# Fitting an antibody to an Escherichia coli DUF2773 protein

One arginine stands out in this site on the DUF2773 domain-containing protein from Escherichia coli: three acidic side chains of the starting antibody Fv converge on it. All structures and binding effects here are computed, and none is a laboratory measurement.

Target: MLTTLTEPQDRSLAINNPQLSADVKTAWLKEDPSLLLFVEQPDLSQLRDLVKTGATRKIRSEARHRLEEKQ

Starting design: VH: QVQLQESGAELMKPGASVKLSCKTSGYTFTKGDLEWLKQRPGHGLEWVGEINLENGAAKYNEKFKGRATFTADTSSNMAYMQLSSLTTEDSAIYYCARETVRNPDSLGYWGQGTSVTVSS VL: DIVMTQSPSSLSVSAGEKVTLSCKSSQSLLYELRGLYLLAWYQQKPGQAPKLLIYGASTRYSGVPDRFTGSGSGTDFTLTISSVQAEDLAVYYCQNLLDDPLTFGAGTKLELK

That arginine is target Arg57, paired with heavy Glu50, heavy Glu99 and light Asp100. Antibody residues are marked heavy or light and numbered sequentially along each chain. Each candidate is made from, and compared with, the best design so far, called the template.

## Candidate 1

Problem: What does heavy E54D in CDR-H2 do?

Solution: Predicted affinity is about level, so the template stays. Heavy Glu54 rests against target Val51 and Lys52. Aspartate keeps the charge with less reach, but the complex is too uncertain to show its contacts.

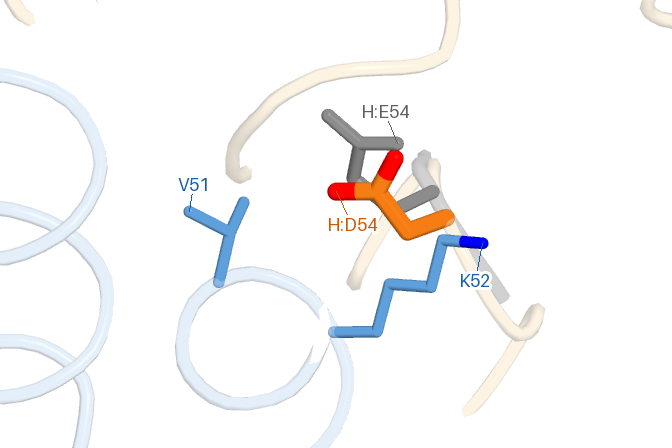
Heavy E54D near target Val51 and Lys52, with the old side chain gray, the new one orange and target residues blue. These views use one predicted model apiece and draw its polar contacts as dashes; only those that persist from model to model count as bonds in the text.

## Candidate 2

Problem: How does light Y31E in CDR-L1 fare?

Solution: It underperforms in silico and is dropped. Light Tyr31 lies against target Lys58, while the glutamate variant has no reliable placement. An opposite charge apparently cannot substitute for the ring's broad surface.

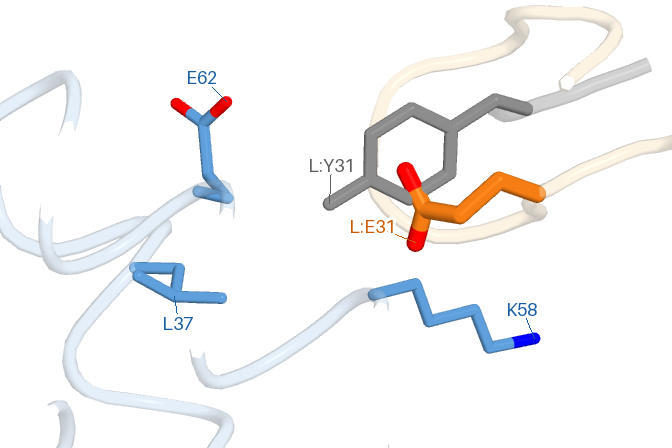
Light Y31E with target Leu37, Lys58 and Glu62.

## Candidate 3

Problem: What about light Y31Q?

Solution: This is a poorer predicted binder, again with an uncertain structure, and is set aside. Since neutral glutamine also loses, the likelier cause is removing tyrosine from target Lys58, rather than adding charge.

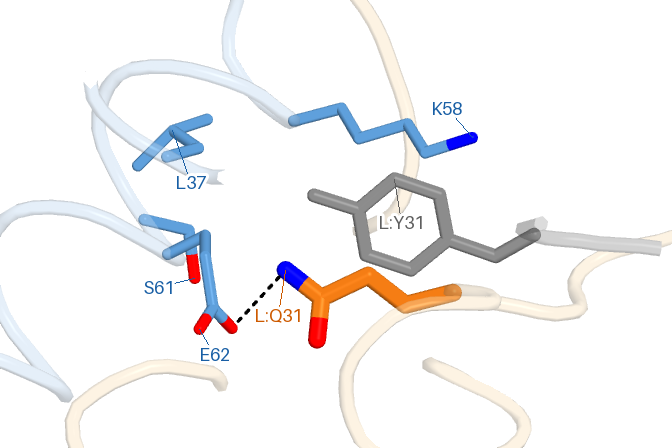
Light Y31Q with target Leu37, Lys58, Ser61 and Glu62.

## Candidate 4

Problem: What follows from heavy P104K in CDR-H3?

Solution: Predicted affinity is higher, and this becomes the template. The proline touches target Ser61 and His65; the lysine finds no lasting partner. The antibody shifts, and heavy Asp105 gains a salt bridge to target Lys58.

However, heavy Asp33 and Glu50 lose their bridges to target Arg60, and heavy Glu54 and Lys59 approach like charges. Removing the rigid proline may let the loop settle better, but the contacts alone do not explain the gain.

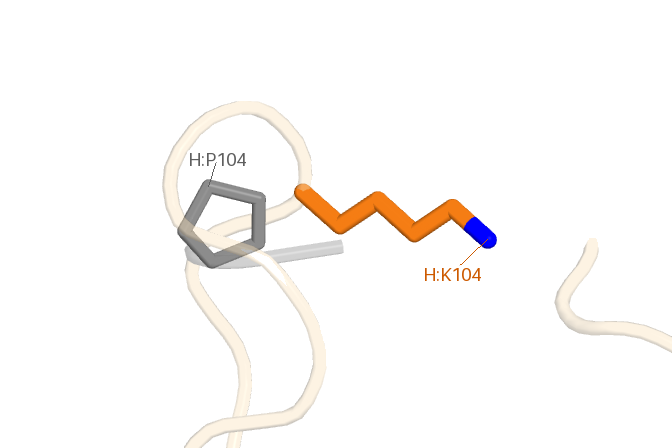
Heavy P104K, with the old binder laid onto the new pose and no target residue near enough to draw.

## Candidate 5

Problem: How does heavy G32D + heavy N52D + light L98Y compare?

Solution: The trio outperforms in silico and is carried forward. Heavy Asp32 in CDR-H1 grazes target His65, where glycine had no steady contact. Heavy Asp52 in CDR-H2 turns a faint contact with target Arg64 into a salt bridge.

In CDR-L3, light Tyr98 leans on target Thr56, and this position's backbone hydrogen bond moves from target Lys58 to Arg57. Heavy Lys104 now meets target Lys58. Charge pairing and packing may both help, but no single change can be credited.

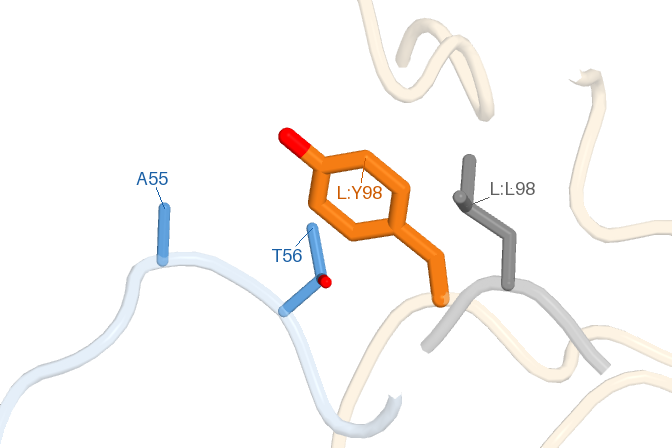
Light L98Y with target Ala55 and Thr56.

## Candidate 6

Problem: What is the effect of light L97Y in CDR-L3?

Solution: Predicted affinity is much lower, and the template stands. Both leucine and tyrosine only brush target Arg57, but heavy Lys104 loses its packing against target Lys58 and Ser61. The larger ring may disturb the neighbouring heavy loop.

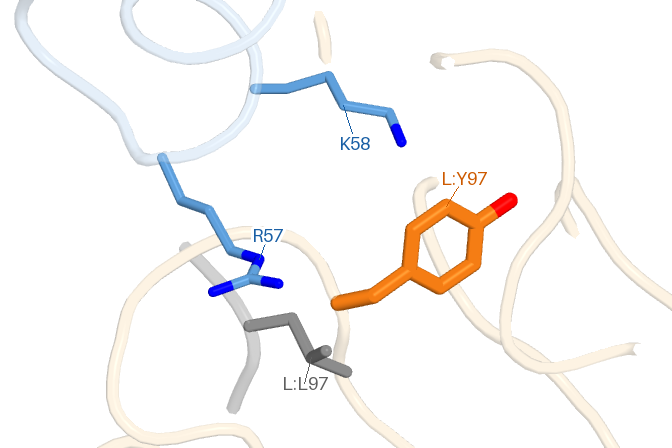
Light L97Y with target Arg57 and Lys58.

## Candidate 7

Problem: Where does heavy V101T + light Y31F rank?

Solution: It is far inferior by the computed score and is discarded. Heavy Val101 in CDR-H3 has no consistent contact, whereas light Tyr31 now covers target Lys58, Ile59 and Glu62 and hydrogen-bonds to that glutamate. Phenylalanine lacks the necessary hydroxyl, a plausible cost, but the variant's structure is unreliable and threonine could also matter.

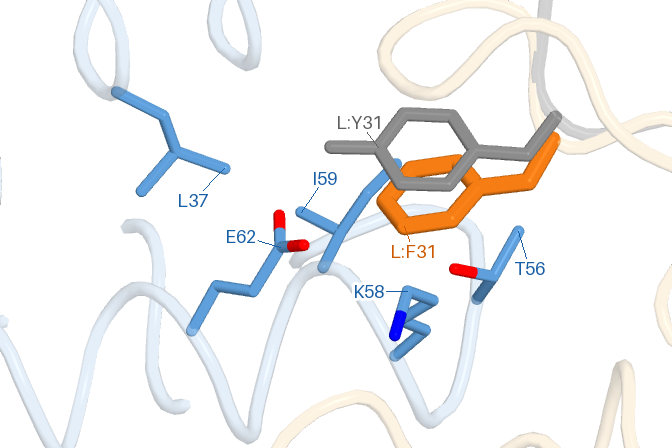
Light Y31F, laid onto the earlier design's pose, with target Leu37, Thr56, Lys58, Ile59 and Glu62.

## Candidate 8

Problem: What happens with light Y31F + light L33N + light L97Q?

Solution: The set is predicted to diminish binding sharply and is not kept. Besides removing the tyrosine hydroxyl, it puts polar amides in place of two leucines. Light Leu33 in CDR-L1 sits against target Pro8, Ser34, Leu35 and Phe38, a mostly nonpolar patch that may suit asparagine poorly. With no dependable structure, the causes cannot be separated.

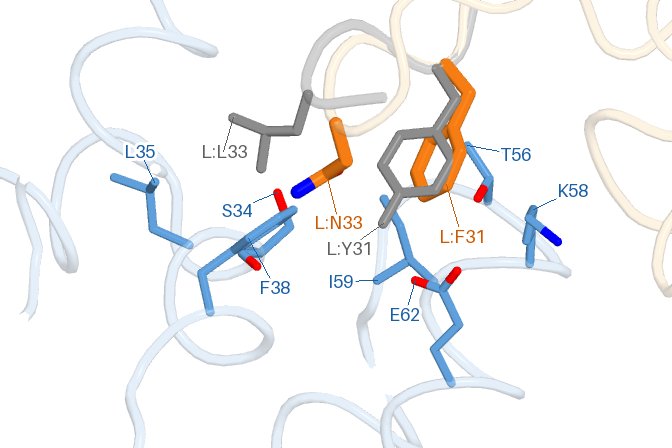
Light L33N + light Y31F, laid onto the earlier design's pose, with target Ser34, Leu35, Phe38, Thr56, Lys58, Ile59 and Glu62.

## Candidate 9

Problem: How does heavy E99R + light Y31L + light L102T perform?

Solution: It underperforms badly in silico, leaving the template in place. Heavy Glu99 in CDR-H3 skims target Arg57, and light Leu102 in CDR-L3 presses against it. Reversed charge, a smaller neighbour for that arginine and loss of light Tyr31 could each hurt; the model cannot place this variant reliably.

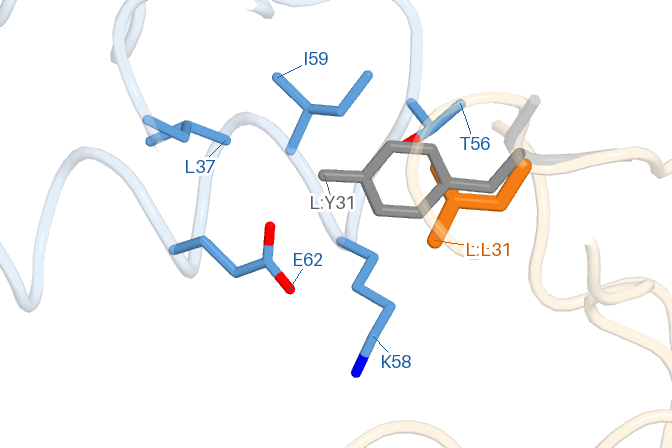
Light Y31L, laid onto the earlier design's pose, with target Leu37, Thr56, Lys58, Ile59 and Glu62.

## Candidate 10

Problem: What comes of heavy K31S + light L33A?

Solution: The pair is a better predicted binder and becomes the template. In CDR-H1, serine gives up lysine's marginal contact with target His65. Light Ala33 keeps only target Phe38 from leucine's four partners, and heavy Asp33 loses a salt bridge to target Arg64. Smaller side chains may seat more easily, but the contacts show no clear reason for the gain.

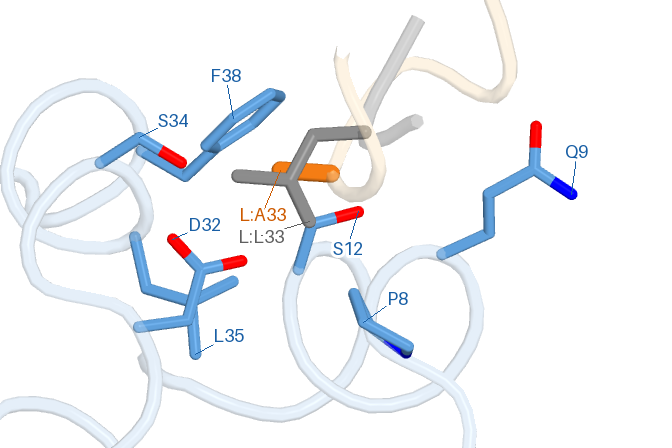
Light L33A with target Pro8, Gln9, Ser12, Asp32, Ser34, Leu35 and Phe38.

## Candidate 11

Problem: What does heavy D105E in CDR-H3 do?

Solution: Predicted affinity is far lower, so aspartate stays. Heavy Asp105 both packs against target Lys58 and forms a salt bridge with it. Glutamate carries the same charge yet yields no trustworthy complex, suggesting that side-chain length matters here.

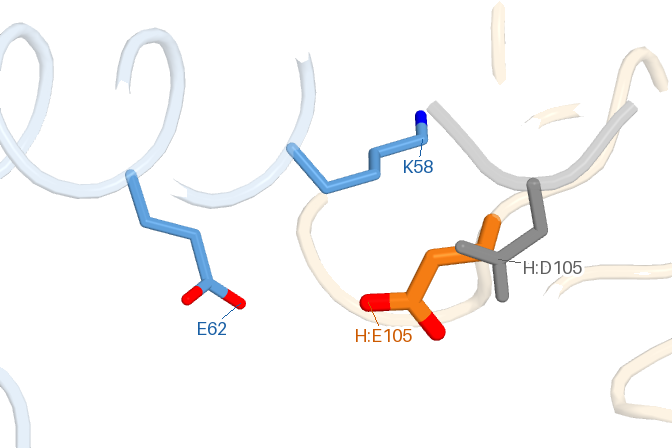
Heavy D105E with target Lys58 and Glu62.

## Candidate 12

Problem: How does light G35N in CDR-L1 compare?

Solution: It is predicted to boost binding and is adopted. Glycine scarcely reaches target Gln9, whereas asparagine rests against it and forms a hydrogen bond. Amides can both donate and accept such bonds, which probably suits this polar spot. Heavy Lys104 also gains packing against target Arg57.

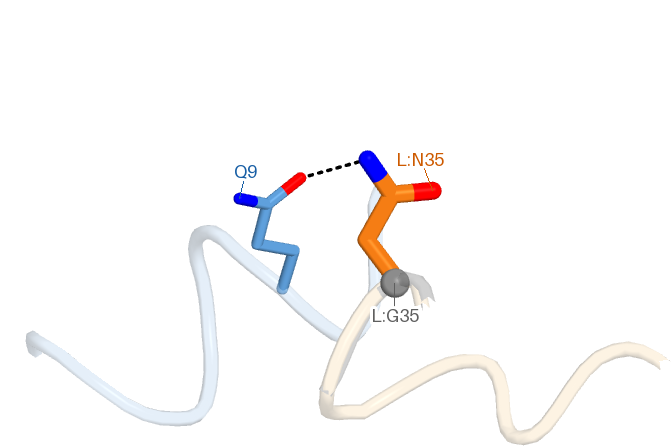
Light G35N with target Gln9.

## Candidate 13

Problem: What results from heavy S31A + light L102F?

Solution: This much poorer predicted binder is dropped. Heavy Ser31 has no regular partner, while light Leu102 flanks target Arg57. Crowding by phenylalanine is therefore the likelier cause, though the changes come together and the structure is uncertain.

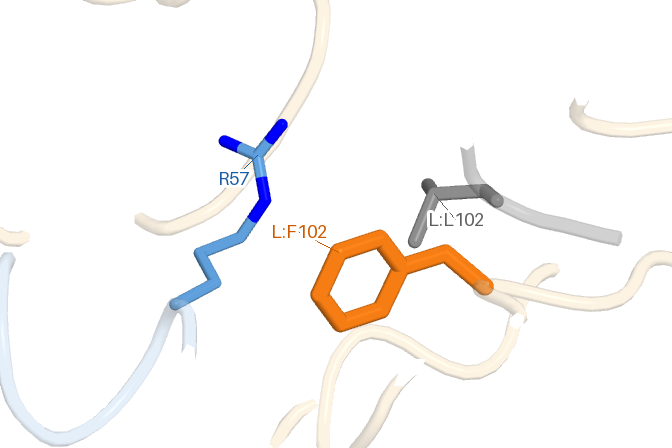
Light L102F with target Arg57.

## Candidate 14

Problem: What is the effect of light A33S?

Solution: Predicted affinity is much lower, and alanine remains. Its methyl group touches target Phe38, while the serine variant cannot be positioned with confidence. With leucine and alanine both accommodated, this spot seems to prefer a nonpolar side chain.

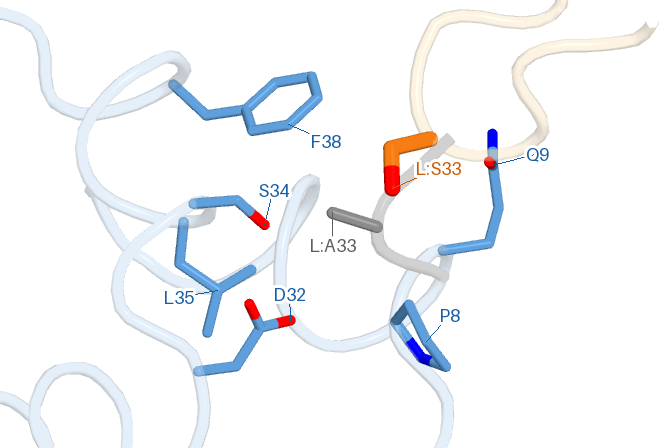
Light A33S with target Pro8, Gln9, Asp32, Ser34, Leu35 and Phe38.

## Candidate 15

Problem: Where does light D99N in CDR-L3 rank?

Solution: It roughly ties in silico, and the template is retained. Aspartate's salt bridge to target Arg60 gives way to hydrogen bonds with Arg60 and the backbone of target Ala55. These apparently compensate for the lost charge.

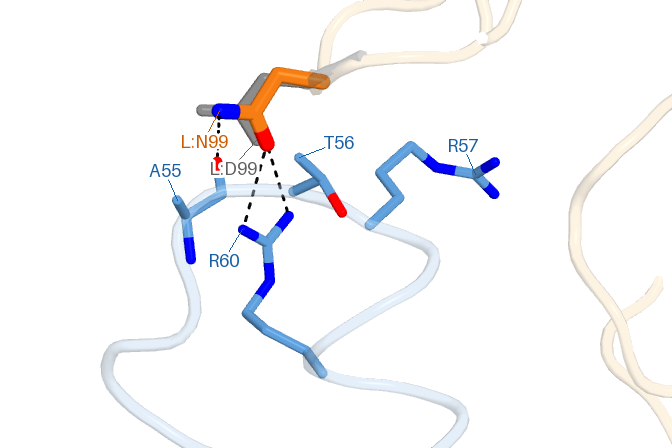
Light D99N with target Ala55, Thr56, Arg57 and Arg60.

## Candidate 16

Problem: How does light Y31F + light L38V, both in CDR-L1, fare?

Solution: The pair is inferior by the computed score and is not adopted. Phenylalanine keeps tyrosine's packing and adds target Leu37, but loses the hydrogen bond to target Glu62. The shorter valine holds target Lys58 but lets go of Thr56. The antibody shifts, and heavy Lys104 leaves target Arg57 and Lys58. Either change could be responsible.

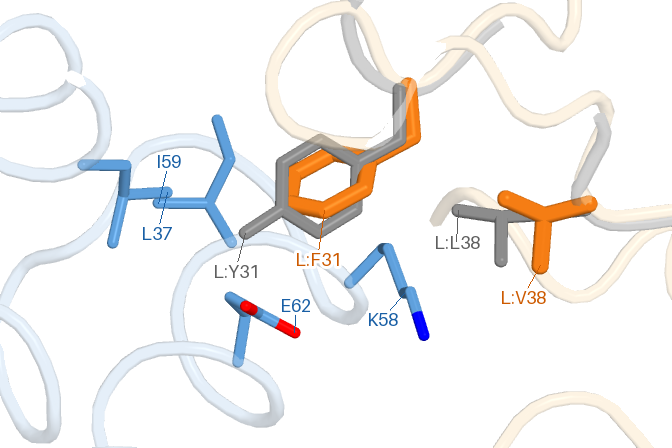
Light Y31F + light L38V, with the old binder laid onto the new pose, beside target Leu37, Lys58, Ile59 and Glu62.

## Candidate 17

Problem: What happens with light L38Y + light L102I?

Solution: It is predicted to diminish binding greatly and is discarded. Light Tyr38 keeps target Thr56 but loses Lys58, while light Ile102 still touches target Arg57. The antibody moves, and heavy Asn103 loses its hydrogen bond to target Lys58. New heavy-chain bonds to target Lys58, His65 and Glu68 apparently cannot offset the altered fit.

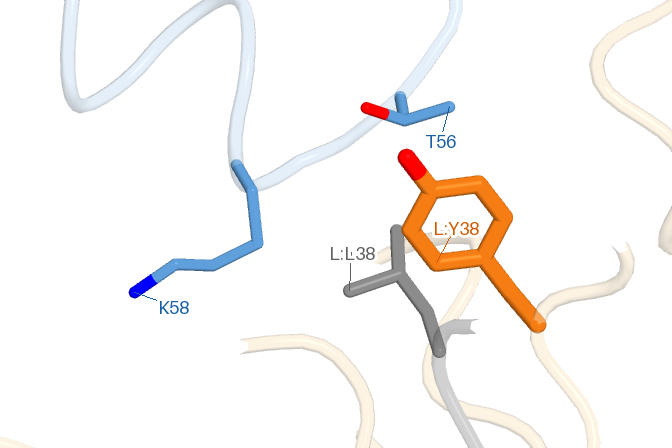
Light L38Y with target Thr56 and Lys58.

## What the predictions favor

Candidate 12 is the best design, with a confidently modelled interface and far higher predicted affinity than the start. It carries heavy K31S + G32D + N52D + P104K and light L33A + G35N + L98Y.

Final design: VH: QVQLQESGAELMKPGASVKLSCKTSGYTFTSDDLEWLKQRPGHGLEWVGEIDLENGAAKYNEKFKGRATFTADTSSNMAYMQLSSLTTEDSAIYYCARETVRNKDSLGYWGQGTSVTVSS VL: DIVMTQSPSSLSVSAGEKVTLSCKSSQSLLYEARNLYLLAWYQQKPGQAPKLLIYGASTRYSGVPDRFTGSGSGTDFTLTISSVQAEDLAVYYCQNLYDDPLTFGAGTKLELK

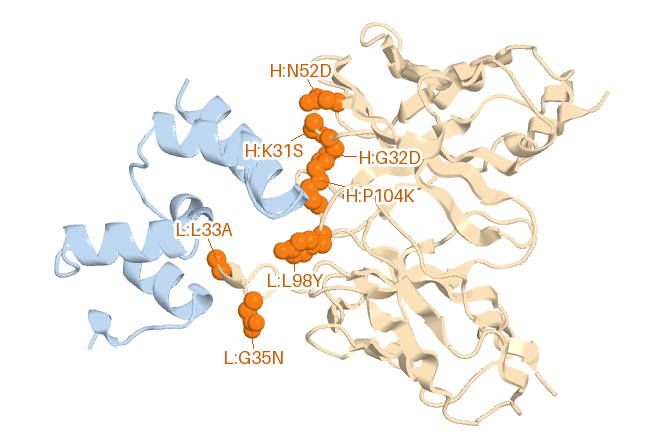
The whole final complex, with the target pale blue, the binder pale orange and side chains that differ from the start as orange spheres.

The modelled interface centres on target Arg57 and Lys58. Arg57 takes salt bridges from heavy Glu35, Glu50 and Glu99 and light Asp100, with light Leu102 alongside. Lys58 pairs with heavy Asp105 and is enclosed by light Tyr31, Leu36 and Leu38 and heavy Lys104, which is favored over proline despite the nearby positive charges.

Around this core, the predictions favor tyrosine at light 31, whose hydroxyl reaches target Glu62, a small nonpolar residue at light 33 against target Phe38, and asparagine at light 35 for target Gln9. Light Tyr98 covers target Thr56, and either aspartate or asparagine at light 99 serves target Arg60.

They argue against replacing light Tyr31, lengthening heavy Asp105, putting tyrosine at light 97 or making light 33 polar. Light Leu38 and Leu102 also look best left alone, although that evidence comes only from combined changes.